A helical minibinder against a Competibacteraceae response regulator

The surface covered by the binder consisted of two helices and the neighbouring loops of a response regulator from Candidatus Competibacteraceae bacterium (the sequence may be one domain of the protein). It offered a hydrophobic patch with charged side chains around its rim. The 63-residue binder laid its first helix across this patch, with its second helix at the edge.

Target sequence: MIYVIDDDVSIRKALQRLLQSAGLPVCIFPSGDALLATVVPVAADCLIVDMHGPDGTGLELQQRLLQMGVRAPVIFTTGFDSEETRSKARQAGAVAFFLKPVDGQALLDAINSALEQAAP

Starting binder sequence: MKKKRELEKELIKLKQELLVLEFIMNSSNWDKYSKKQRKKYKKEYKEVKKEIKKVKKELKKLQ

A model of the two together, with the target as the first chain:
């Protein structure tokens, strides 16, 4: 399953549409809290997380997932780019980082690569 | 001031929608969509482009 976490309904729906057009199973959530109230991701899943959602940072969600023992790869998106933001995403172990608006093929390639790397 | 920020956020949302529609319409799977579905996507694409122009005009007024 591909999970999209973004507080913007238009962005969530646009990314859902993109992923569905490529035949990927996708669920969308407005926040990390909403995601975790519904499901605990597994290693075969992939998360696409907005770094600046209503619950603060997507980095906090990734830290919570790591503490829970969840191994699902995380891809970050952001509305703004800074060297600090990129460095924090890299140090957190994100498999990719994208500035919005996210290119469709680039996102699909990152998802496929992440799922291949997660297969032990 | 807050209106400008809101319009900038709206522009990003519309650009994201546009990129996704362009990806779908240019994909190798485009021909596999029904005629009805292709017409719907083309209509939606035109509507999103129109809304982008509207938001850009409003942003220009606030500069």
């Amino acid at each position: 399953m591909i999970y999209v976490i973004d507080d913007d309904v238009s962005i969530r729906k646009a990314l859902q549409r993109l992923l569905q057009s490529a035949g990927l199973p996708v669920c969308i959530f407005p926040s990390g809290d909403a995601l975790l109230a519904t499901v605990v991701p597994v290693a075969a899943d992939c998360l696409i997380v907005d770094m600046h959602g209503p619950d603060g940072t997507g980095l906090e969600l990734q830290q919570r997932l790591l503490q829970m023992g969840v191994r699902a790869p995380v891809i970050f998106t952001t509305g703004f780019d800074s060297e600090e933001t990129r460095s924090k995403a890299r140090q957190a172990g994100a498999v990719a980082f994208f500035l919005k608006p996210v290119d469709g093929q680039a996102l699909l390639d990152a998802i496929n690569s992440a799922l291949e790397q997660a297969a032990p | 001031m807050k209106k400008k920020r809101e319009l900038e956020k709206e522009l990003i949302k519309l650009k994201q929608e546009l990129l996704v529609l362009e990806f779908i319409m240019n994909s190798s799977n485009w021909d596999k969509y029904s005629k009805k579905q292709r017409k719907k996507y083309k209509k939606e694409y035109k509507e999103v482009k129109k809304e982008i122009k509207k938001v850009k005009k409003e942003l220009k007024k606030l500069q």

All structures and binding changes here were predicted computationally, and none was confirmed by measurement. A script chose the substitutions, and each candidate was built on and compared with the working design, the best sequence up to that point.

Candidate 1. The K15N/I24V/E44D change seemed, in the prediction, to hurt binding badly. Binder Lys15 had rested on target Pro101, Ile24 on target Arg17 and Ser21, and Glu44 had formed a salt bridge with Arg17. All three replacements were shorter and may have fallen short of those partners, but the complex could not be modelled with confidence.

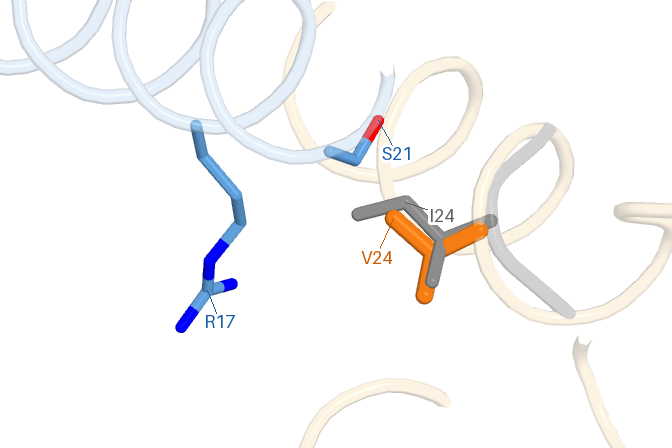
I24V overlaid on the earlier design's pose near target Arg17 and Ser21, with the old side chain in gray, the new one in orange and target residues in blue. Throughout, dashed lines are the polar contacts of just the one model drawn; a bond that most other predictions lack is treated as absent in the text.

Candidate 2. E17D/L19G on the binder: predicted binding was down against the working design. On the first helix, Glu17 had only grazed target Ser10 and Ala14, while Leu19 had packed against target Pro101. The new pose was uncertain, but glycine offers no side chain to cover a proline ring and tends to weaken a helix.

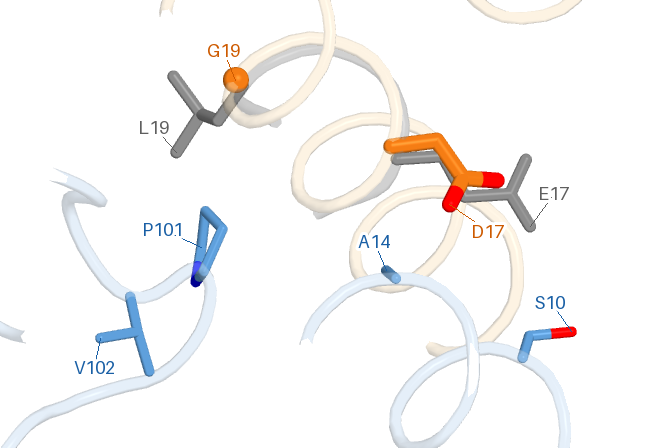
E17D/L19G with target Ser10, Ala14, Pro101 and Val102.

Candidate 3. Relative to the working design, K15M/E44W made a much poorer predicted binder. No reliable pose emerged. Methionine could in principle have covered target Pro101 as Lys15 had, but tryptophan on the second helix was bulky and lacked the charge that had paired Glu44 with target Arg17.

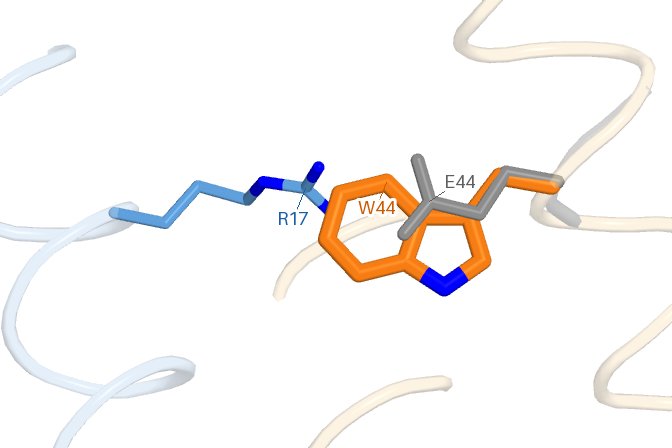
E44W overlaid on the earlier design's pose beside target Arg17.

Candidate 4. Checked in silico, L19A/N29D looked like a downgrade. Binder Leu19 had lain against target Pro101, and Asn29, in the loop between the helices, had brushed target Ser21. Alanine suits a helix but offers little nonpolar surface, so reduced packing was a plausible cause, though the binder's placement was unresolved.

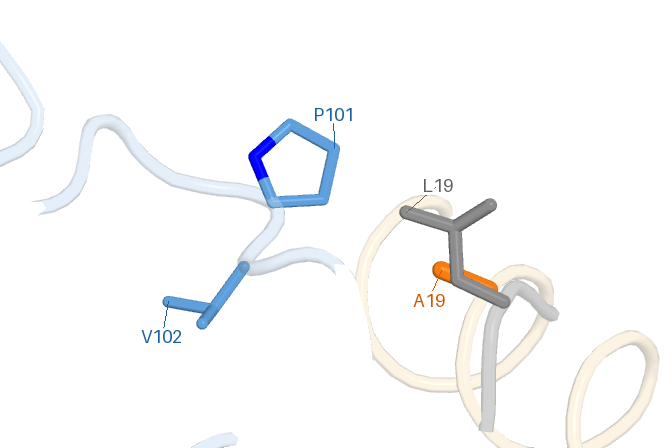
L19A with target Pro101 and Val102.

Candidate 5. What L21M/E44R did, basically, was reduce predicted binding sharply. Binder Leu21 had made only slight contact with target Arg17, whereas Glu44 had formed an ion pair with it. Reversing that charge could have turned attraction into repulsion, although there was no dependable model to show it.

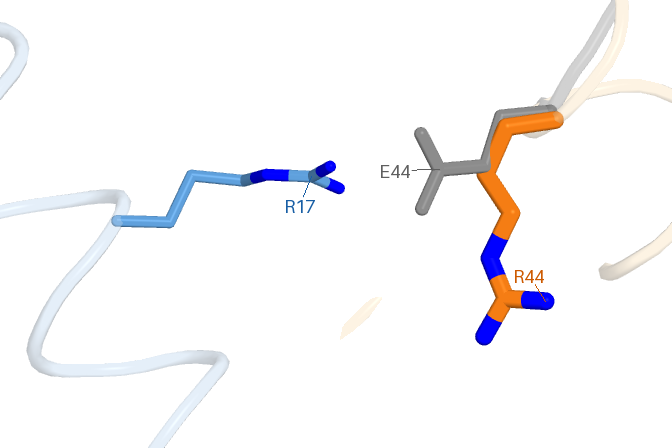
E44R overlaid on the earlier design's pose beside target Arg17.

Candidate 6. For the E17T/I24R variant, the predicted affinity declined steeply. Binder Glu17 had been at the margin of the interface, and Ile24 had packed on target Arg17 and Ser21. With the pose uncertain, possible causes included a positive charge introduced beside Arg17 and threonine's poor fit to a helix.

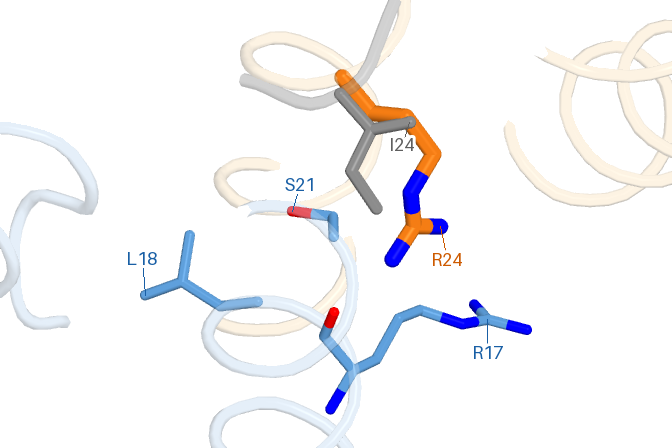
I24R overlaid on the earlier design's pose near target Arg17, Leu18 and Ser21.

Candidate 7. The L21R/F23W/Y41F change seemed to hurt predicted binding a great deal. Binder Phe23 had nestled against target Leu18, Gly104, Gln105 and Leu108, while Leu21 and Tyr41 had lightly touched target Arg17. No trustworthy pose was found. Tryptophan may have fitted the phenylalanine site poorly, and the new arginine may have repelled Arg17.

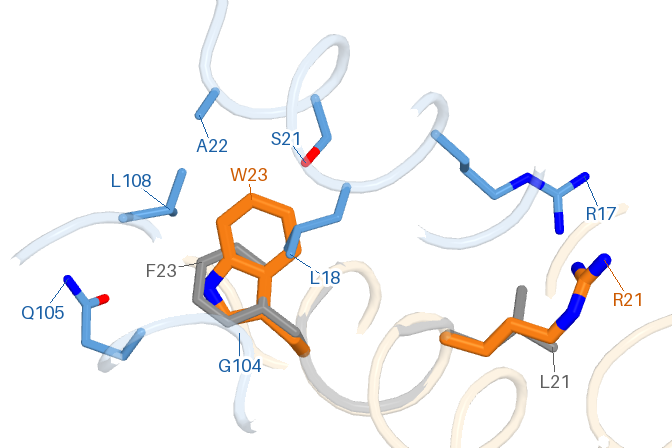
F23W and L21R overlaid on the earlier design's pose near target Arg17, Leu18, Gly104, Gln105 and Leu108.

Candidate 8. K13R/V48A on the binder: predicted binding was up against the working design. Arg13, on the first helix, kept the lysine's contacts with target Asp8, Ser10 and Ile11, including the salt bridge to Asp8. Position 48, on the second helix, had no stable target contact before or after. Arginine can pair with a carboxylate through two hydrogen bonds and alanine favors helices, so either might have contributed. This became the working design, and both substitutions were carried forward.

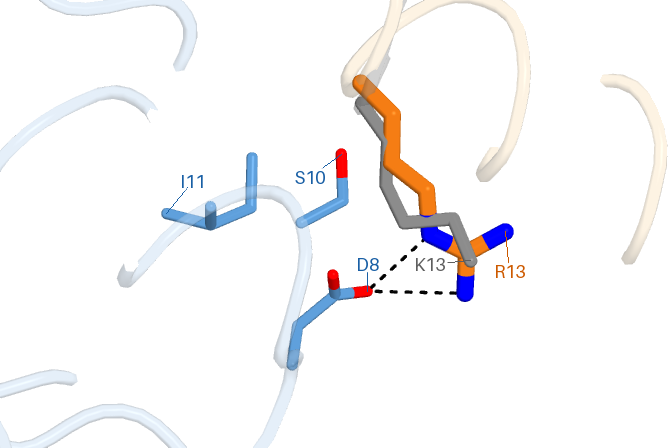
K13R with target Asp8, Ser10 and Ile11.

Candidate 9. Relative to the working design, E17V/Y33I made a poorer predicted binder. Binder Glu17 now had no consistent target contact, and valine in its place just reached target Ser10 and Ala14. In the binder's loop, isoleucine gave up Tyr33's faint contact with target Ser21. These small shifts explained little, though valine may have weakened the first helix.

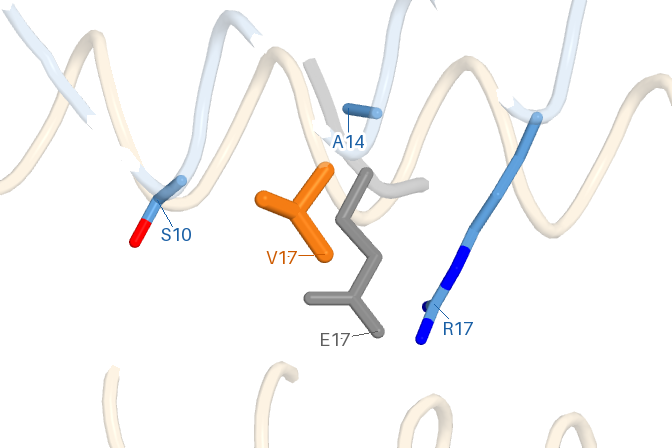
E17V with target Ser10, Ala14 and Arg17.

Candidate 10. Checked in silico, K15R/L21Q/F23M looked like a major downgrade, and the binder could not be placed reliably. Lys15 had contacted target Pro101, and Leu21 had skimmed target Arg17. Flexible methionine may have been a poor stand-in for the flat Phe23 ring against target Leu18 and Leu108, but its effect could not be separated from the others.

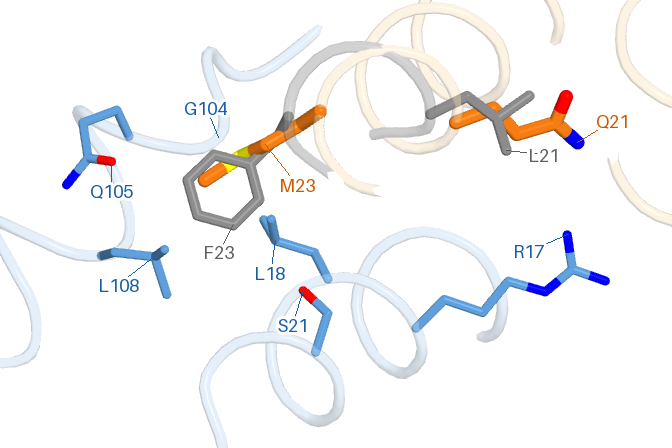
F23M and L21Q with target Arg17, Leu18, Ser21, Gly104, Gln105 and Leu108.

Candidate 11. What Q16M/E17D/Y41R did was cut predicted binding heavily. Binder Gln16 had packed on target Ile11, Pro101 and Val102 and hydrogen-bonded to the Val102 backbone, a bond methionine could not reproduce. Glu17 had no regular partner, while Tyr41 by now packed on target Arg17, where another arginine risked repulsion. No confident model was available to test either explanation.

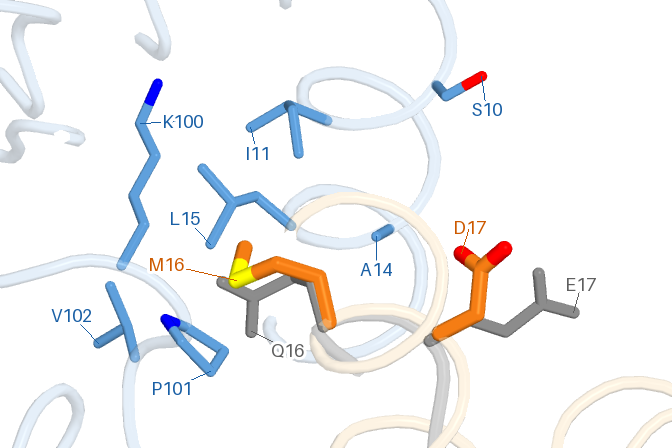
Q16M and E17D with target Ser10, Ile11, Ala14, Pro101 and Val102.

Candidate 12. For the L19D/F23L/N29Q variant, the predicted affinity declined. Binder Asp19 gained a hydrogen bond to the backbone of target Gly104, but lost the packing on Pro101 and sat near the like charge of target Asp103. Leu23 reached only Gly104, giving up Leu18, Gln105 and Leu108, and Gln29 lost the light touch on target Ser21. The new bond apparently did not offset the lost packing and the repulsion.

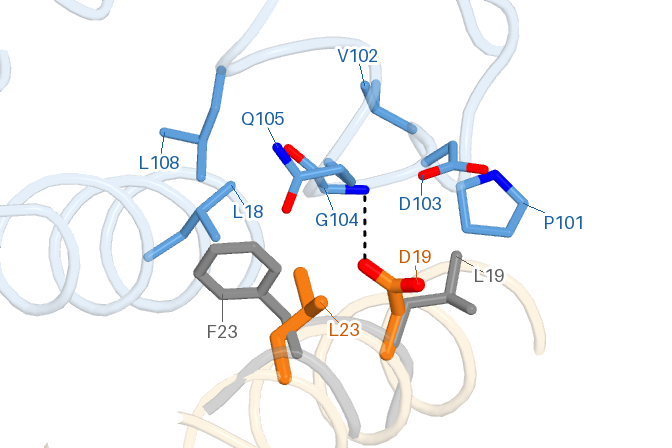
F23L and L19D with target Leu18, Pro101, Asp103, Gly104, Gln105 and Leu108.

Candidate 13. The I12V/E17R change seemed to hurt considerably in the calculation. Binder Ile12 had leaned on target Lys100, and Glu17 had made no lasting contact. Valine may have reduced that packing, and arginine added positive charge in the vicinity of target Arg17, but the pose was too uncertain to confirm either effect.

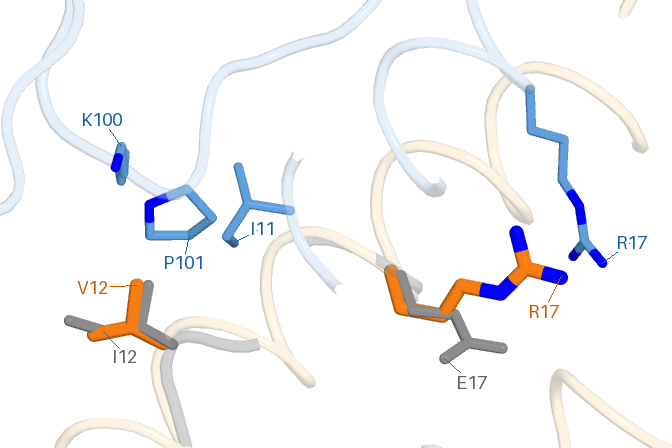
I12V/E17R overlaid on the earlier design's pose near target Ile11, Arg17, Lys100 and Pro101.

Candidate 14. F23G/Y41D on the binder: predicted binding was far down against the working design, with no well-defined pose. Two aromatic rings were removed, one from the pocket around target Leu18 and Leu108 and one from alongside target Arg17. Glycine would have left the pocket unfilled, and any attraction between aspartate and Arg17 was apparently not enough to compensate.

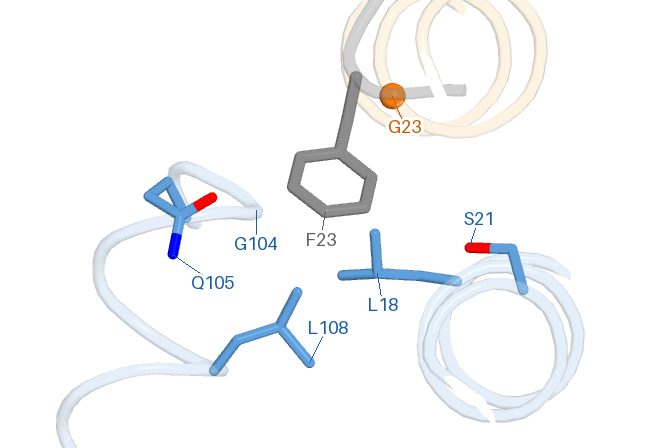
F23G with target Leu18, Ser21, Gly104, Gln105 and Leu108.

Candidate 15. Relative to the working design, M1S/L18Y/K54E made a better predicted binder. These positions, at the binder's N-terminus and on its first and second helices, had no persistent target contact before or after. Elsewhere, binder Leu21 now packed on target Arg17, and binder Lys40 came near that same positive charge. The benefit was presumably indirect, perhaps through the way the helices sat together, and could not be credited to one substitution. All three were carried into the new working design.

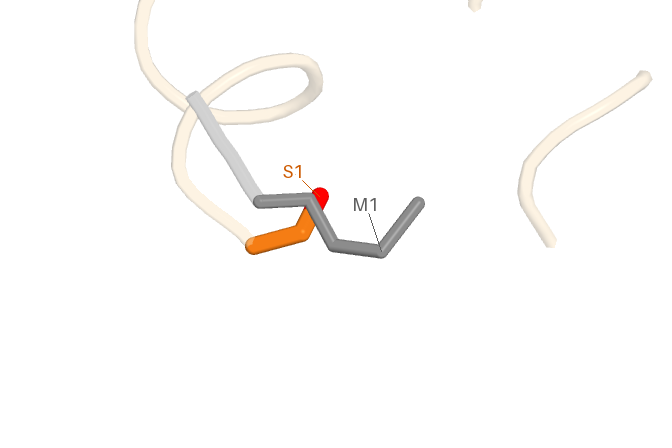
M1S, with no target residue close enough to be drawn.

Candidate 16. Checked in silico, W30L/K42R looked like a downgrade. Neither the binder's loop position 30 nor position 42 on its second helix held a contact with the target in either version, so the contacts did not explain the result. The tryptophan may have helped support the binder's own fold.

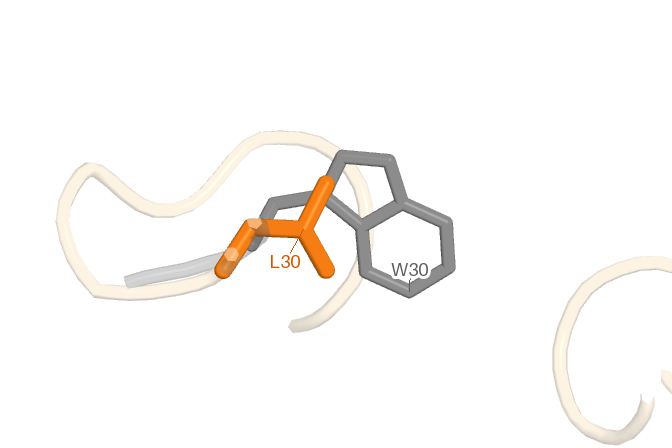
W30L, with no target residue close enough to be drawn.

Candidate 17. What K15N/L21H did, basically, was lower predicted binding by a wide margin. Binder Asn15 still packed on target Pro101, but His21 only grazed target Arg17, and binder Tyr41 also lost its packing on that arginine. This suggested that Leu21 helped organize the contacts around Arg17, although the substitution at position 15 may have shared the cost.

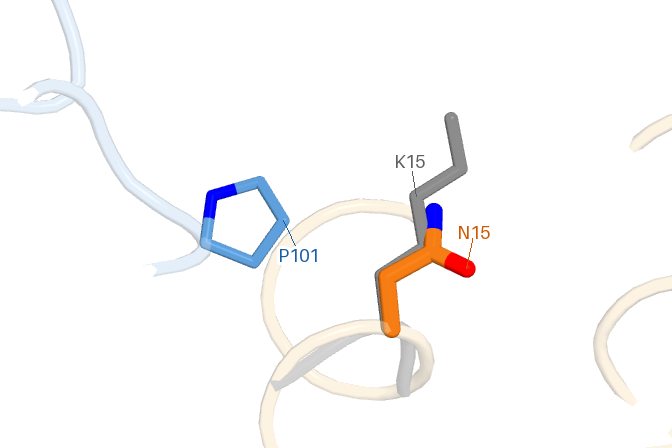
K15N with target Pro101.

Candidate 18. For the Q16Y/Y41D variant, the predicted affinity fell markedly. Binder Tyr16 kept the packing on target Ile11, Pro101 and Val102 and added Leu15 and Lys100, but lost the hydrogen bond to the Val102 backbone. Binder Asp41 traded packing on target Arg17 for a salt bridge, Asn29 bonded to the backbone of target Ser21, and Lys40 was no longer near Arg17. However, binder Leu21 came off Arg17 and Phe23 came off target Gly104. The added contacts apparently mattered less than the lost hydrogen bond and packing.

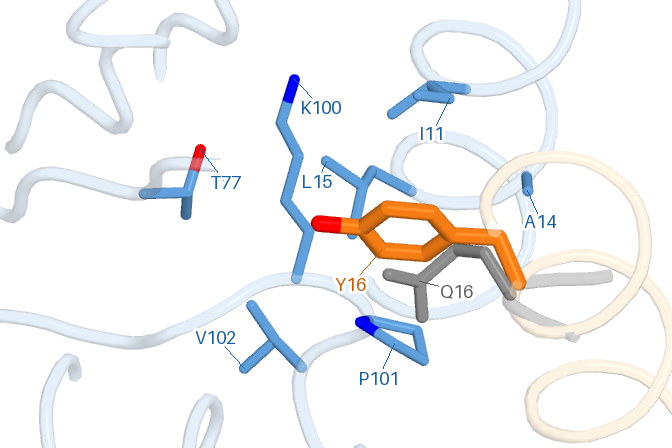
Q16Y with target Ile11, Ala14, Leu15, Lys100, Pro101 and Val102.

The best design overall was candidate 15, which carried M1S/K13R/L18Y/V48A/K54E. It had a confidently modelled interface and was predicted to bind far better than the starting design.

Final binder sequence: SKKKRELEKELIRLKQEYLVLEFIMNSSNWDKYSKKQRKKYKKEYKEAKKEIKEVKKELKKLQ

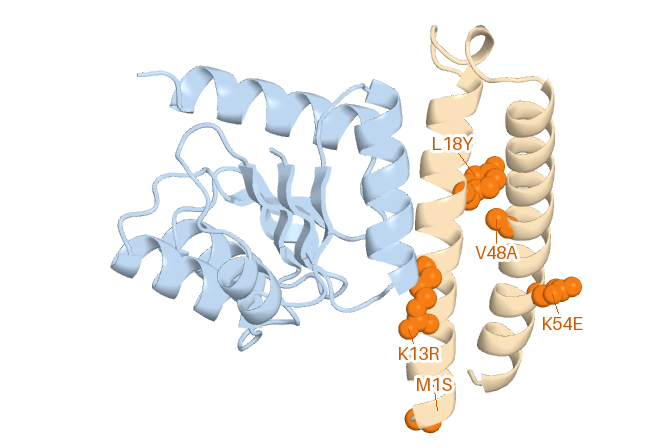
The whole final complex, with the target in pale blue, the binder in pale orange and side chains that differ from the start as orange spheres.

Because every candidate combined substitutions, the preferences of individual positions remained inferences. The predictions favored a first helix with Phe23 in the pocket of target Leu18, Gly104, Gln105 and Leu108, and with Gln16 hydrogen-bonding to the target Val102 backbone. Nonpolar surface from binder Ile12, Leu19 and the stem of Lys15 covered target Lys100 and Pro101, while Val20, never varied, lay on target Ala14, Arg17 and Leu18. At the rim, the models favored a positive side chain at binder position 13 facing target Asp8, arginine in the best design. Around target Arg17 they favored a negative Glu44, together with packing from binder Leu21, Ile24 and Tyr41.

The predictions argued against resizing Phe23, replacing the Gln16 amide, shrinking Leu19 or making it acidic near target Asp103, and adding positive charge around target Arg17. They also favored leaving binder Glu17 and Trp30 alone, although neither held a steady target contact in the best design.